# Mutating a nanobody against a DUF4286 family protein

The target is a DUF4286 family protein from Chloroflexota: MAKWLLLVHTECTDPAREAEFNQWYDKTHLPDVLETPGFVRAIRYVNTDPEAVPGKFLAAYEIETEDIERTMATLRERLAKLKEAGRYSDLLVRVSWAVYREISSLTG

The starting nanobody, numbered sequentially, is our first reference: QVQLVESGGGLVQAGDSLTLSCAASGRTIRGFSMGWFRQHPGKEREFVASIEGFIGSTYYADSVKGRFTISRDDVKNMVYLQMNSLKPEDTAVYYCAAERRQGIPMRPEYVDYWGQGTQVTVSS

Predicted complex (target, then binder):
């Protein structure tokens, strides 16, 4: 099974509501994304140097799939429907995103 | 380094339709929100429409909702603005714009790349 990483750099559009943004992300958005077939794990990080790399927050998703294009298309369809259904925060700004294929690993 | 080149502007009559095109080069537009702004004589650029690259959500200024439609073709690296039921108040220079930020309507202070603009004139 091929393994992938989706990185999504994000910001909260209103700094005064950042706690609300993080609670929504952690309790609503991450579970919604993880219901997508092939998504196996999600981790969120805070960026310690947003001047060097834009985006105060990072969502990292581990994906296992033989067809990454179909998996990503499924994700995009699901997210569009979830937004229409009112499950999105109006605080979310996506700064950048990228998909990486795992080519090697080492466990310590 | 994204270069944006608009085309399709011109002189039309009120009630006519017009399609603007924006050809992007240098990089794929897949990672960007793409959009259109317009500038009336003596005014600041104002938002018209945008479309995200990630989930494809669209946003429209109230003055154009129901009349204008934005679309994108990431394979051809093109963005389109279909303008229907044009009015004299739609007369402006229209600018294609690219912004790395997605998920919200575009704002001019966050635009990373601008086109040079194309004139649209709507006569009575």
């Amino acid at each position: 099974m091929a393994k992938w990483l989706l990185l999504v750099h994000t910001e909260c559009t209103d700094p005064a509501r950042e706690a609300e943004f993080n609670q929504w992300y952690d309790k609503t958005h991450l579970p919604d994304v993880l219901e997508t077939p092939g998504f196996v794990r999600a981790i969120r990080y805070v960026n310690t140097d947003p001047e060097a790399v834009p985006g105060k927050f990072l969502a990292a998703y581990e994906i296992e799939t033989e067809d990454i294009e179909r998996t990503m298309a499924t994700l995009r369809e699901r997210l569009a429907k979830l937004k229409e259904a009112g499950r999105y925060s109006d605080l979310l700004v996506r700064v950048s995103w990228a998909v990486y294929r795992e080519i090697s690993s080492l466990t310590g | 380094q994204v270069q944006l080149v608009e085309s399709g502007g011109g002189l039309v009559q009120a009630g006519d339709s017009l399609t603007l095109s924006c050809a992007a080069s240098g990089r794929t537009i897949r990672g960007f929100s793409m959009g259109w702004f317009r500038q009336h004589p003596g005014k600041e650029r104002e938002f018209v429409a945008s479309i995200e690259g990630f989930i494809g959500s669209t946003y429209y200024a109230d003055s154009v909702k129901g009349r204008f439609t934005i679309s994108r073709d990431d394979v051809k690296n093109m963005v389109y603005l279909q303008m229907n039921s044009l009015k004299p108040e739609d007369t402006a220079v229209y600018y294609c714009a690219a912004e790395r930020r997605q998920g919200i309507p575009m704002r001019p202070e966050y635009v990373d790349y601008w086109g040079q603009g194309t004139q649209v004139t709507v006569s009575s």

All structures and outcomes here come from computation, not from experiment.

## R101Y

Would you expect R101Y to loosen this binder's hold on the target?

Prediction: Yes, it loosens. In the binder's CDR3 loop, Arg101 rests against target Val93, whereas the mutant finds no reliable placement. A rigid ring may fit poorly where a flexible chain lay.

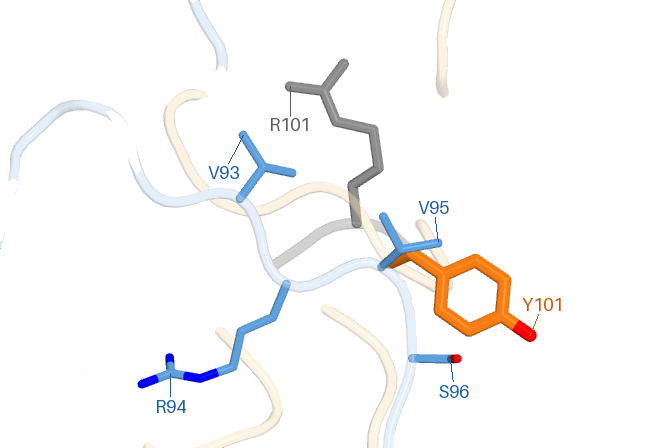
R101Y is overlaid on the reference pose near target Val93 and Arg94, with the old side chain gray, the new orange and target residues blue. These views use one predicted model apiece and draw its polar contacts as dashes; the text counts only contacts that most of the models share.

## E99Q

Is the E99Q mutant a weaker or stronger partner for the target?

Prediction: Apparently neither, so the reference stays. The mutation removes a negative charge from CDR3, but neither side chain makes lasting contact with the target.

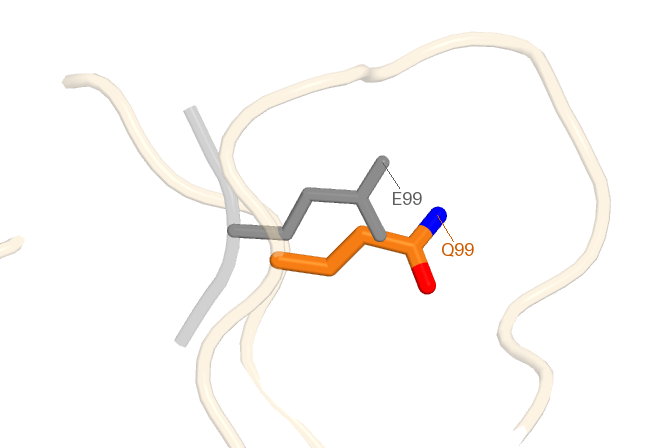
E99Q has no target residue close enough to draw.

## R30T

Does R30T compromise binding relative to the reference?

Prediction: No, it roughly matches it. In CDR1, Arg30 only grazes target Trp97. Threonine settles against that ring without clear benefit and is not kept.

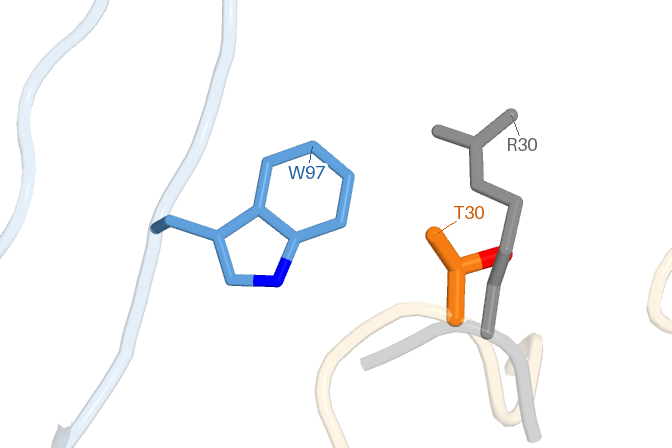
R30T is shown beside target Trp97.

## Y59T and R101S

Would you expect Y59T with R101S to loosen the hold?

Prediction: Yes, it loosens. In the reference, CDR2's Tyr59 hydrogen-bonds to target Lys83, and Arg101 meets target Val93. The mutant cannot be placed with confidence. Both replacements may be too short, but their effects cannot be separated.

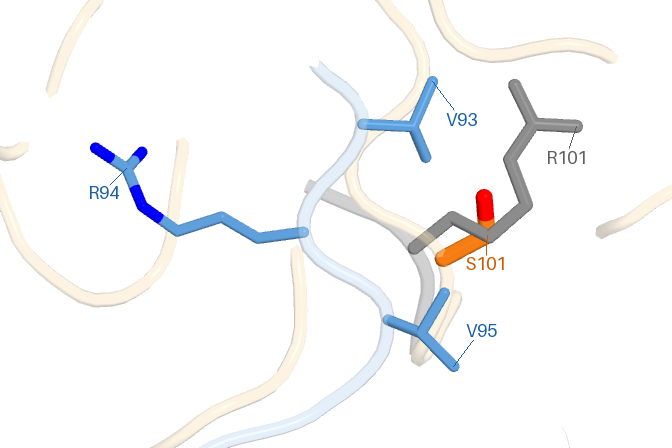
R101S is overlaid on the reference pose near target Val93, Arg94 and Val95.

## Q102W

Is the Q102W mutant a weaker or stronger partner?

Prediction: Weaker, it appears. CDR3's Gln102 forms a backbone-to-backbone hydrogen bond with Arg94 on a target strand. With tryptophan the binding arrangement is uncertain, perhaps because its bulk obstructs that pairing.

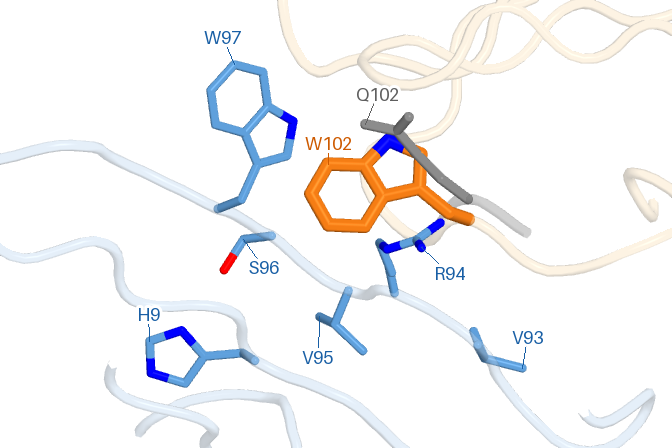
Q102W is overlaid on the reference pose near target His9, Arg94 and Trp97.

## F54H

Does F54H compromise binding relative to the reference?

Prediction: Yes, it compromises it. CDR2's Phe54 lies against target Arg94 and Trp97, and no convincing complex emerges with histidine. A smaller, more polar ring probably fills this site less well.

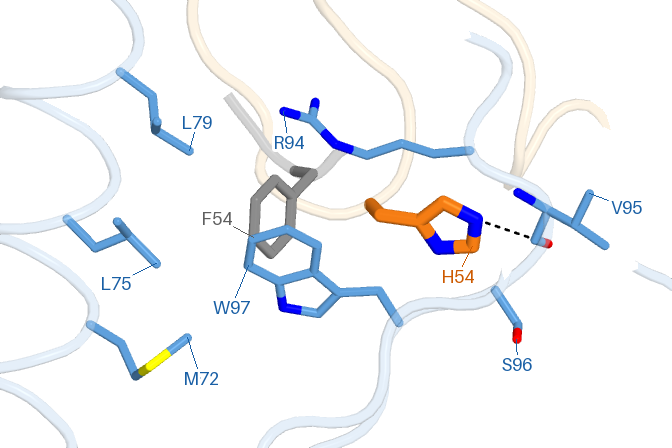
F54H is shown among target Leu75, Leu79, Arg94 and Trp97.

## F54W and R100I

Would you expect F54W with R100I to loosen the hold?

Prediction: Yes, it loosens. The mutant has no dependable pose. Tryptophan may crowd the Phe54 site, though replacing CDR3's Arg100, which skims target Arg94 and Val95, could also matter.

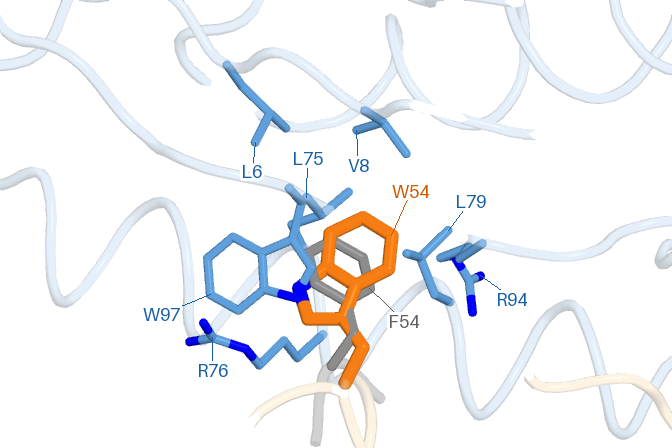
F54W is shown among target Leu6, Val8, Leu75, Arg94 and Trp97.

## G31N

Is the G31N mutant a weaker or stronger partner?

Prediction: Stronger, it appears, and it becomes the reference. CDR1's Gly31 has no stable contact, while asparagine touches target Ser96 and hydrogen-bonds to Trp97, including its backbone. The small amide seems well matched to this strand's polar groups. Elsewhere, binder Phe54 gains packing with target Met72 and Leu75, and binder Gln102 with target Arg94.

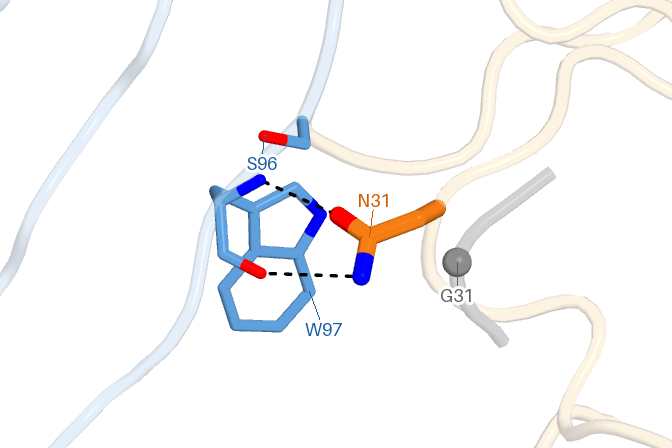
G31N is shown beside target Ser96 and Trp97.

## N31R and R101K

Does N31R with R101K compromise binding relative to the reference?

Prediction: Yes, severely. The mutant lacks a trustworthy placement. Arginine may be too long to reproduce Asn31's hydrogen bonds to target Trp97, and lysine, though still positive, may not replace Arg101 against target Val93.

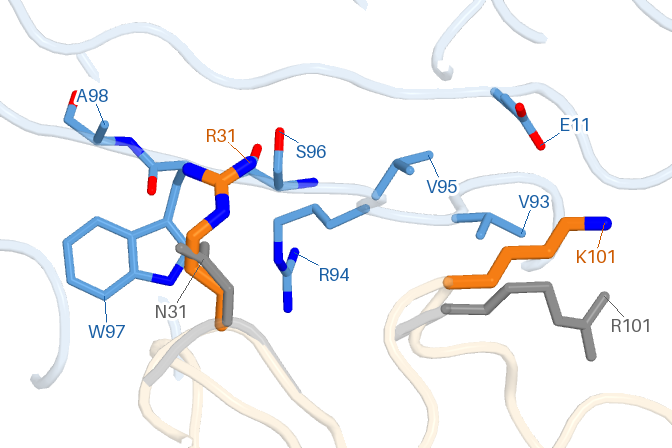
N31R and R101K are overlaid on the reference pose near target Val93, Ser96 and Trp97.

## Y59K and G103M

Would you expect Y59K with G103M to loosen the hold?

Prediction: Yes, it loosens. No clear pose results. Lysine puts a positive charge where Tyr59 bonded to target Lys83, while methionine adds bulk where CDR3's Gly103 brushes target Lys83, Leu92 and Arg94. Repulsion, crowding or both could be responsible.

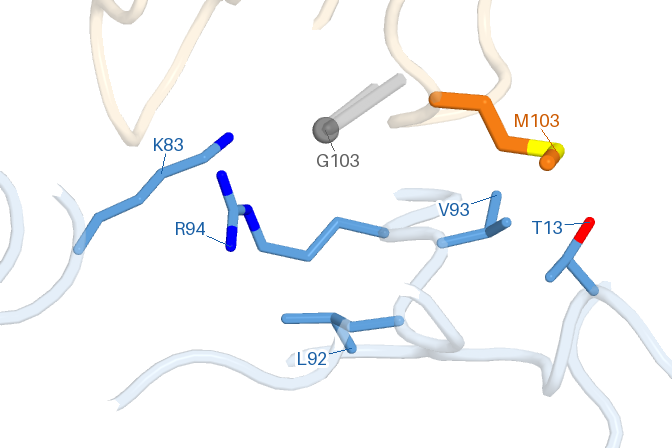
G103M is overlaid on the reference pose near target Lys83, Leu92 and Arg94.

## Q102D and R107Q

Is the mutant with Q102D and R107Q a weaker or stronger partner?

Prediction: Stronger, it appears, and both mutations join the reference. Asp102 retains glutamine's backbone bond and packing with target Arg94, and its negative charge adds a salt bridge there. Binder position 107 has no persistent contact before or after, so the bridge is the likelier cause, though neither mutation is tested alone.

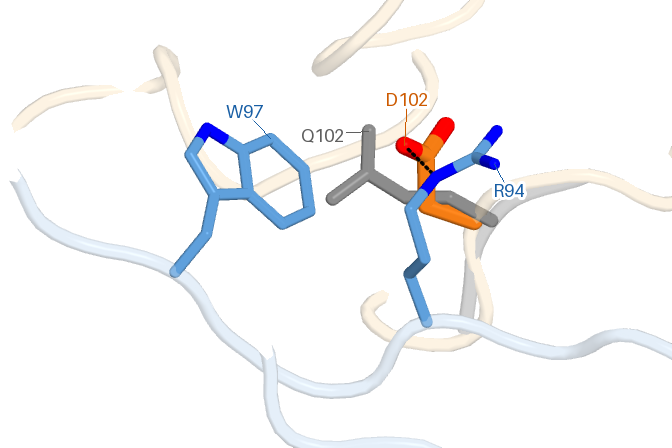
Q102D is shown beside target Arg94 and Trp97.

## N31F and F54Y

Does N31F with F54Y compromise binding relative to the reference?

Prediction: Yes, greatly. The complex is no longer well defined. Phenylalanine lacks the amide that Asn31 offers target Trp97, and tyrosine brings a hydroxyl to Phe54's greasy site among target Leu6, Met72 and Leu75. Either could be costly.

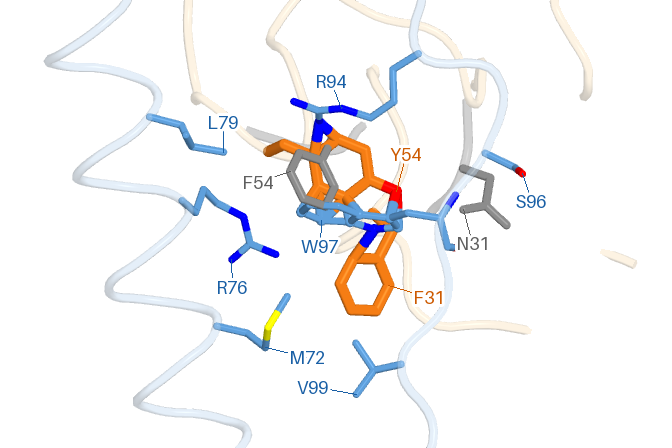
N31F and F54Y are shown with target Met72, Arg76, Ser96 and Trp97.

## E99Q on the current reference

Would you expect E99Q to loosen the hold in this background?

Prediction: No, it tightens it, and the mutation is carried forward. Neither Glu99 nor Gln99 steadily engages the target, so contacts do not explain why a previously neutral mutation now helps.

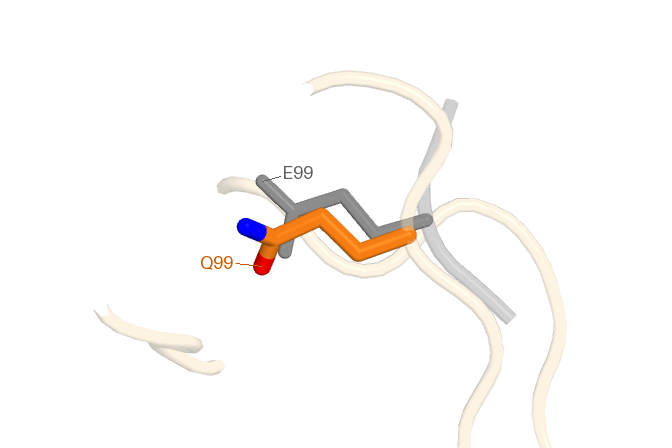
E99Q is shown with no target residue within drawing range.

## R101V

Is the R101V mutant a weaker or stronger partner?

Prediction: Much weaker, it appears. Arg101's packing against target Val93 gives way to an uncertain pose, suggesting that a short hydrophobic side chain is no substitute.

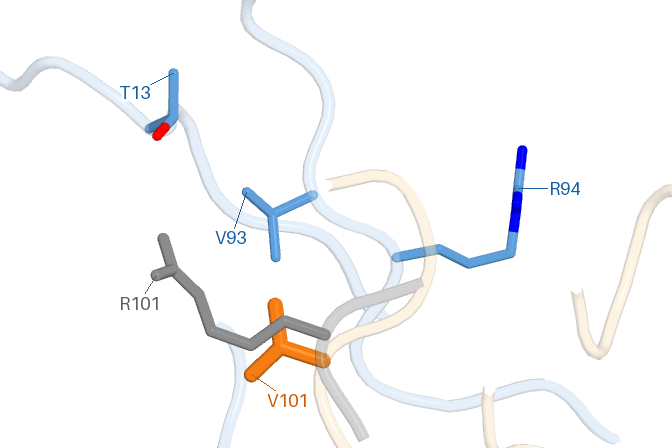
R101V is shown near target Thr13, Val93 and Arg94.

## G53D

Does G53D compromise binding relative to the reference?

Prediction: Yes, by a wide margin. In CDR2, Gly53's backbone hydrogen bond to target Arg76 is exchanged for a bond from Asp53 to target Trp97. Binder Phe54 loses target Val8, binder Ile55 trades target Lys83 for Ala80 and Tyr88, and binder Arg30 gains target Trp97. Adding a side chain seems to displace the loop, at a cost the new contacts cannot repay.

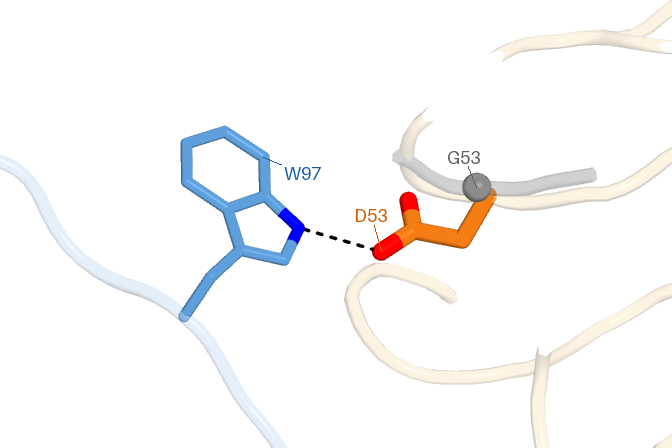
G53D is shown beside target Trp97.

## R101T

Would you expect R101T to loosen the hold?

Prediction: Yes, it loosens sharply. Threonine still meets target Val93, but binder Arg30, Phe54 and Ile55 change contacts as with G53D, and binder Gly103 loses its backbone bond to target Lys83. Arginine may therefore help position the wider interface.

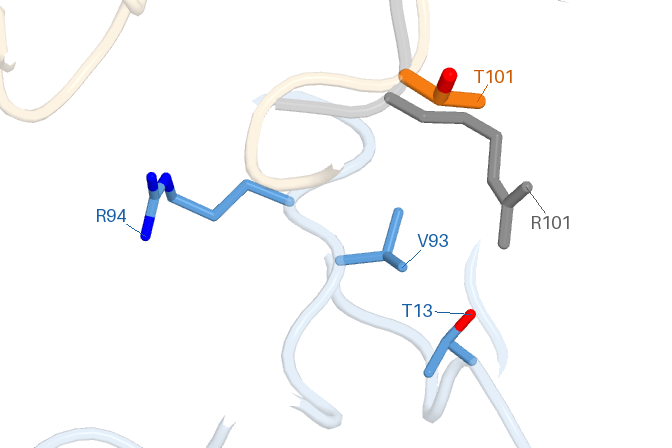
R101T is shown near target Thr13, Val93 and Arg94.

## R100P

Is the R100P mutant a weaker or stronger partner?

Prediction: Far weaker, it appears. Proline, like arginine, only skims target Arg94 and Val95. Although binder Arg101 gains a salt bridge to target Glu11, binder Glu52 loses its bridge to target Arg94, and Phe54 and Ile55 lose target Val8 and Lys83, respectively. Proline's constrained backbone may reshape CDR3 and unseat CDR2.

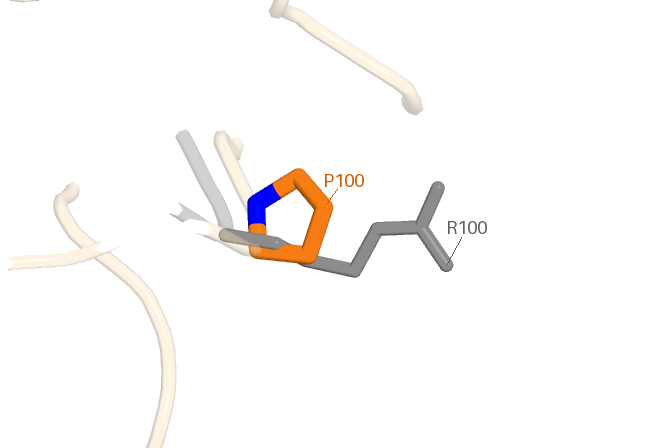
R100P has no target residue near enough to show.

## N31P and D102Q

Does N31P with D102Q compromise binding relative to the reference?

Prediction: Yes, heavily. The mutant has no credible placement. Proline cannot donate hydrogen bonds to target Trp97, and restoring glutamine removes the charge that paired with target Arg94. Both losses plausibly contribute.

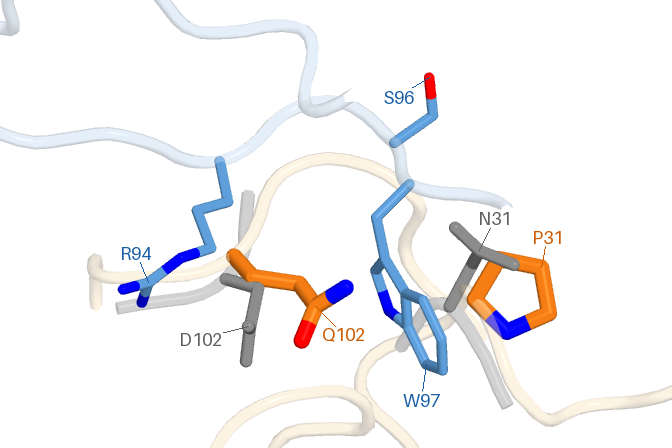
N31P and D102Q are shown with target Arg94, Ser96 and Trp97.

## What this target wants

The best design carries G31N, E99Q, Q102D and R107Q, and is predicted to bind far better than the start, with a confidently modelled interface: QVQLVESGGGLVQAGDSLTLSCAASGRTIRNFSMGWFRQHPGKEREFVASIEGFIGSTYYADSVKGRFTISRDDVKNMVYLQMNSLKPEDTAVYYCAAQRRDGIPMQPEYVDYWGQGTQVTVSS

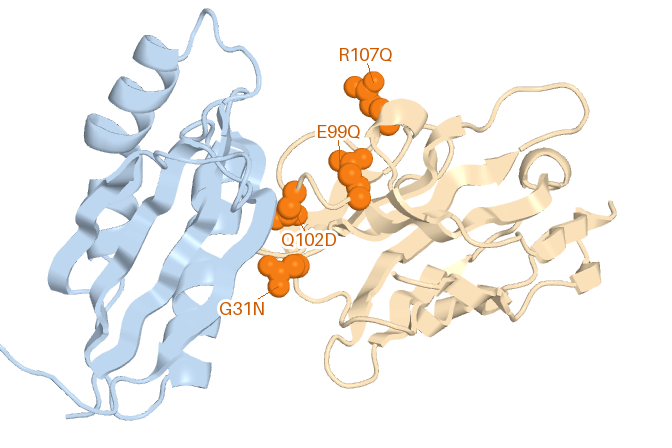
The final complex shows the target in pale blue, the binder in pale orange and the mutated side chains as orange spheres.

Along the target's strands, the predictions favor a small amide at binder position 31 to hydrogen-bond with Trp97, and a short acid at binder position 102 to pair with Arg94. Binder Arg101 and Ile104 cover target Val93, and every mutant that replaces Arg101 fares worse.

In CDR2, they favor phenylalanine at 54, lodged between the target's strands and helix against Leu6, Val8, Leu75, Arg94 and Trp97. Around it, the binder's acidic Glu52 bridges target Lys83 and Arg94, its hydrophobic Ile55 meets Leu79 and Lys83, and its Tyr59 hydrogen-bonds to Lys83. Binder Glu52, Ile55 and Ile104 are never varied, so their alternatives remain open.

The predictions also favor keeping binder Gly53 and, less certainly, Gly103, whose backbones bond to target Arg76 and Lys83. They disfavor histidine at 54, proline at 100 and tryptophan at 102. Larger rings at 54, and bulky residues or proline at 31, also look risky, although that evidence comes only from paired mutations.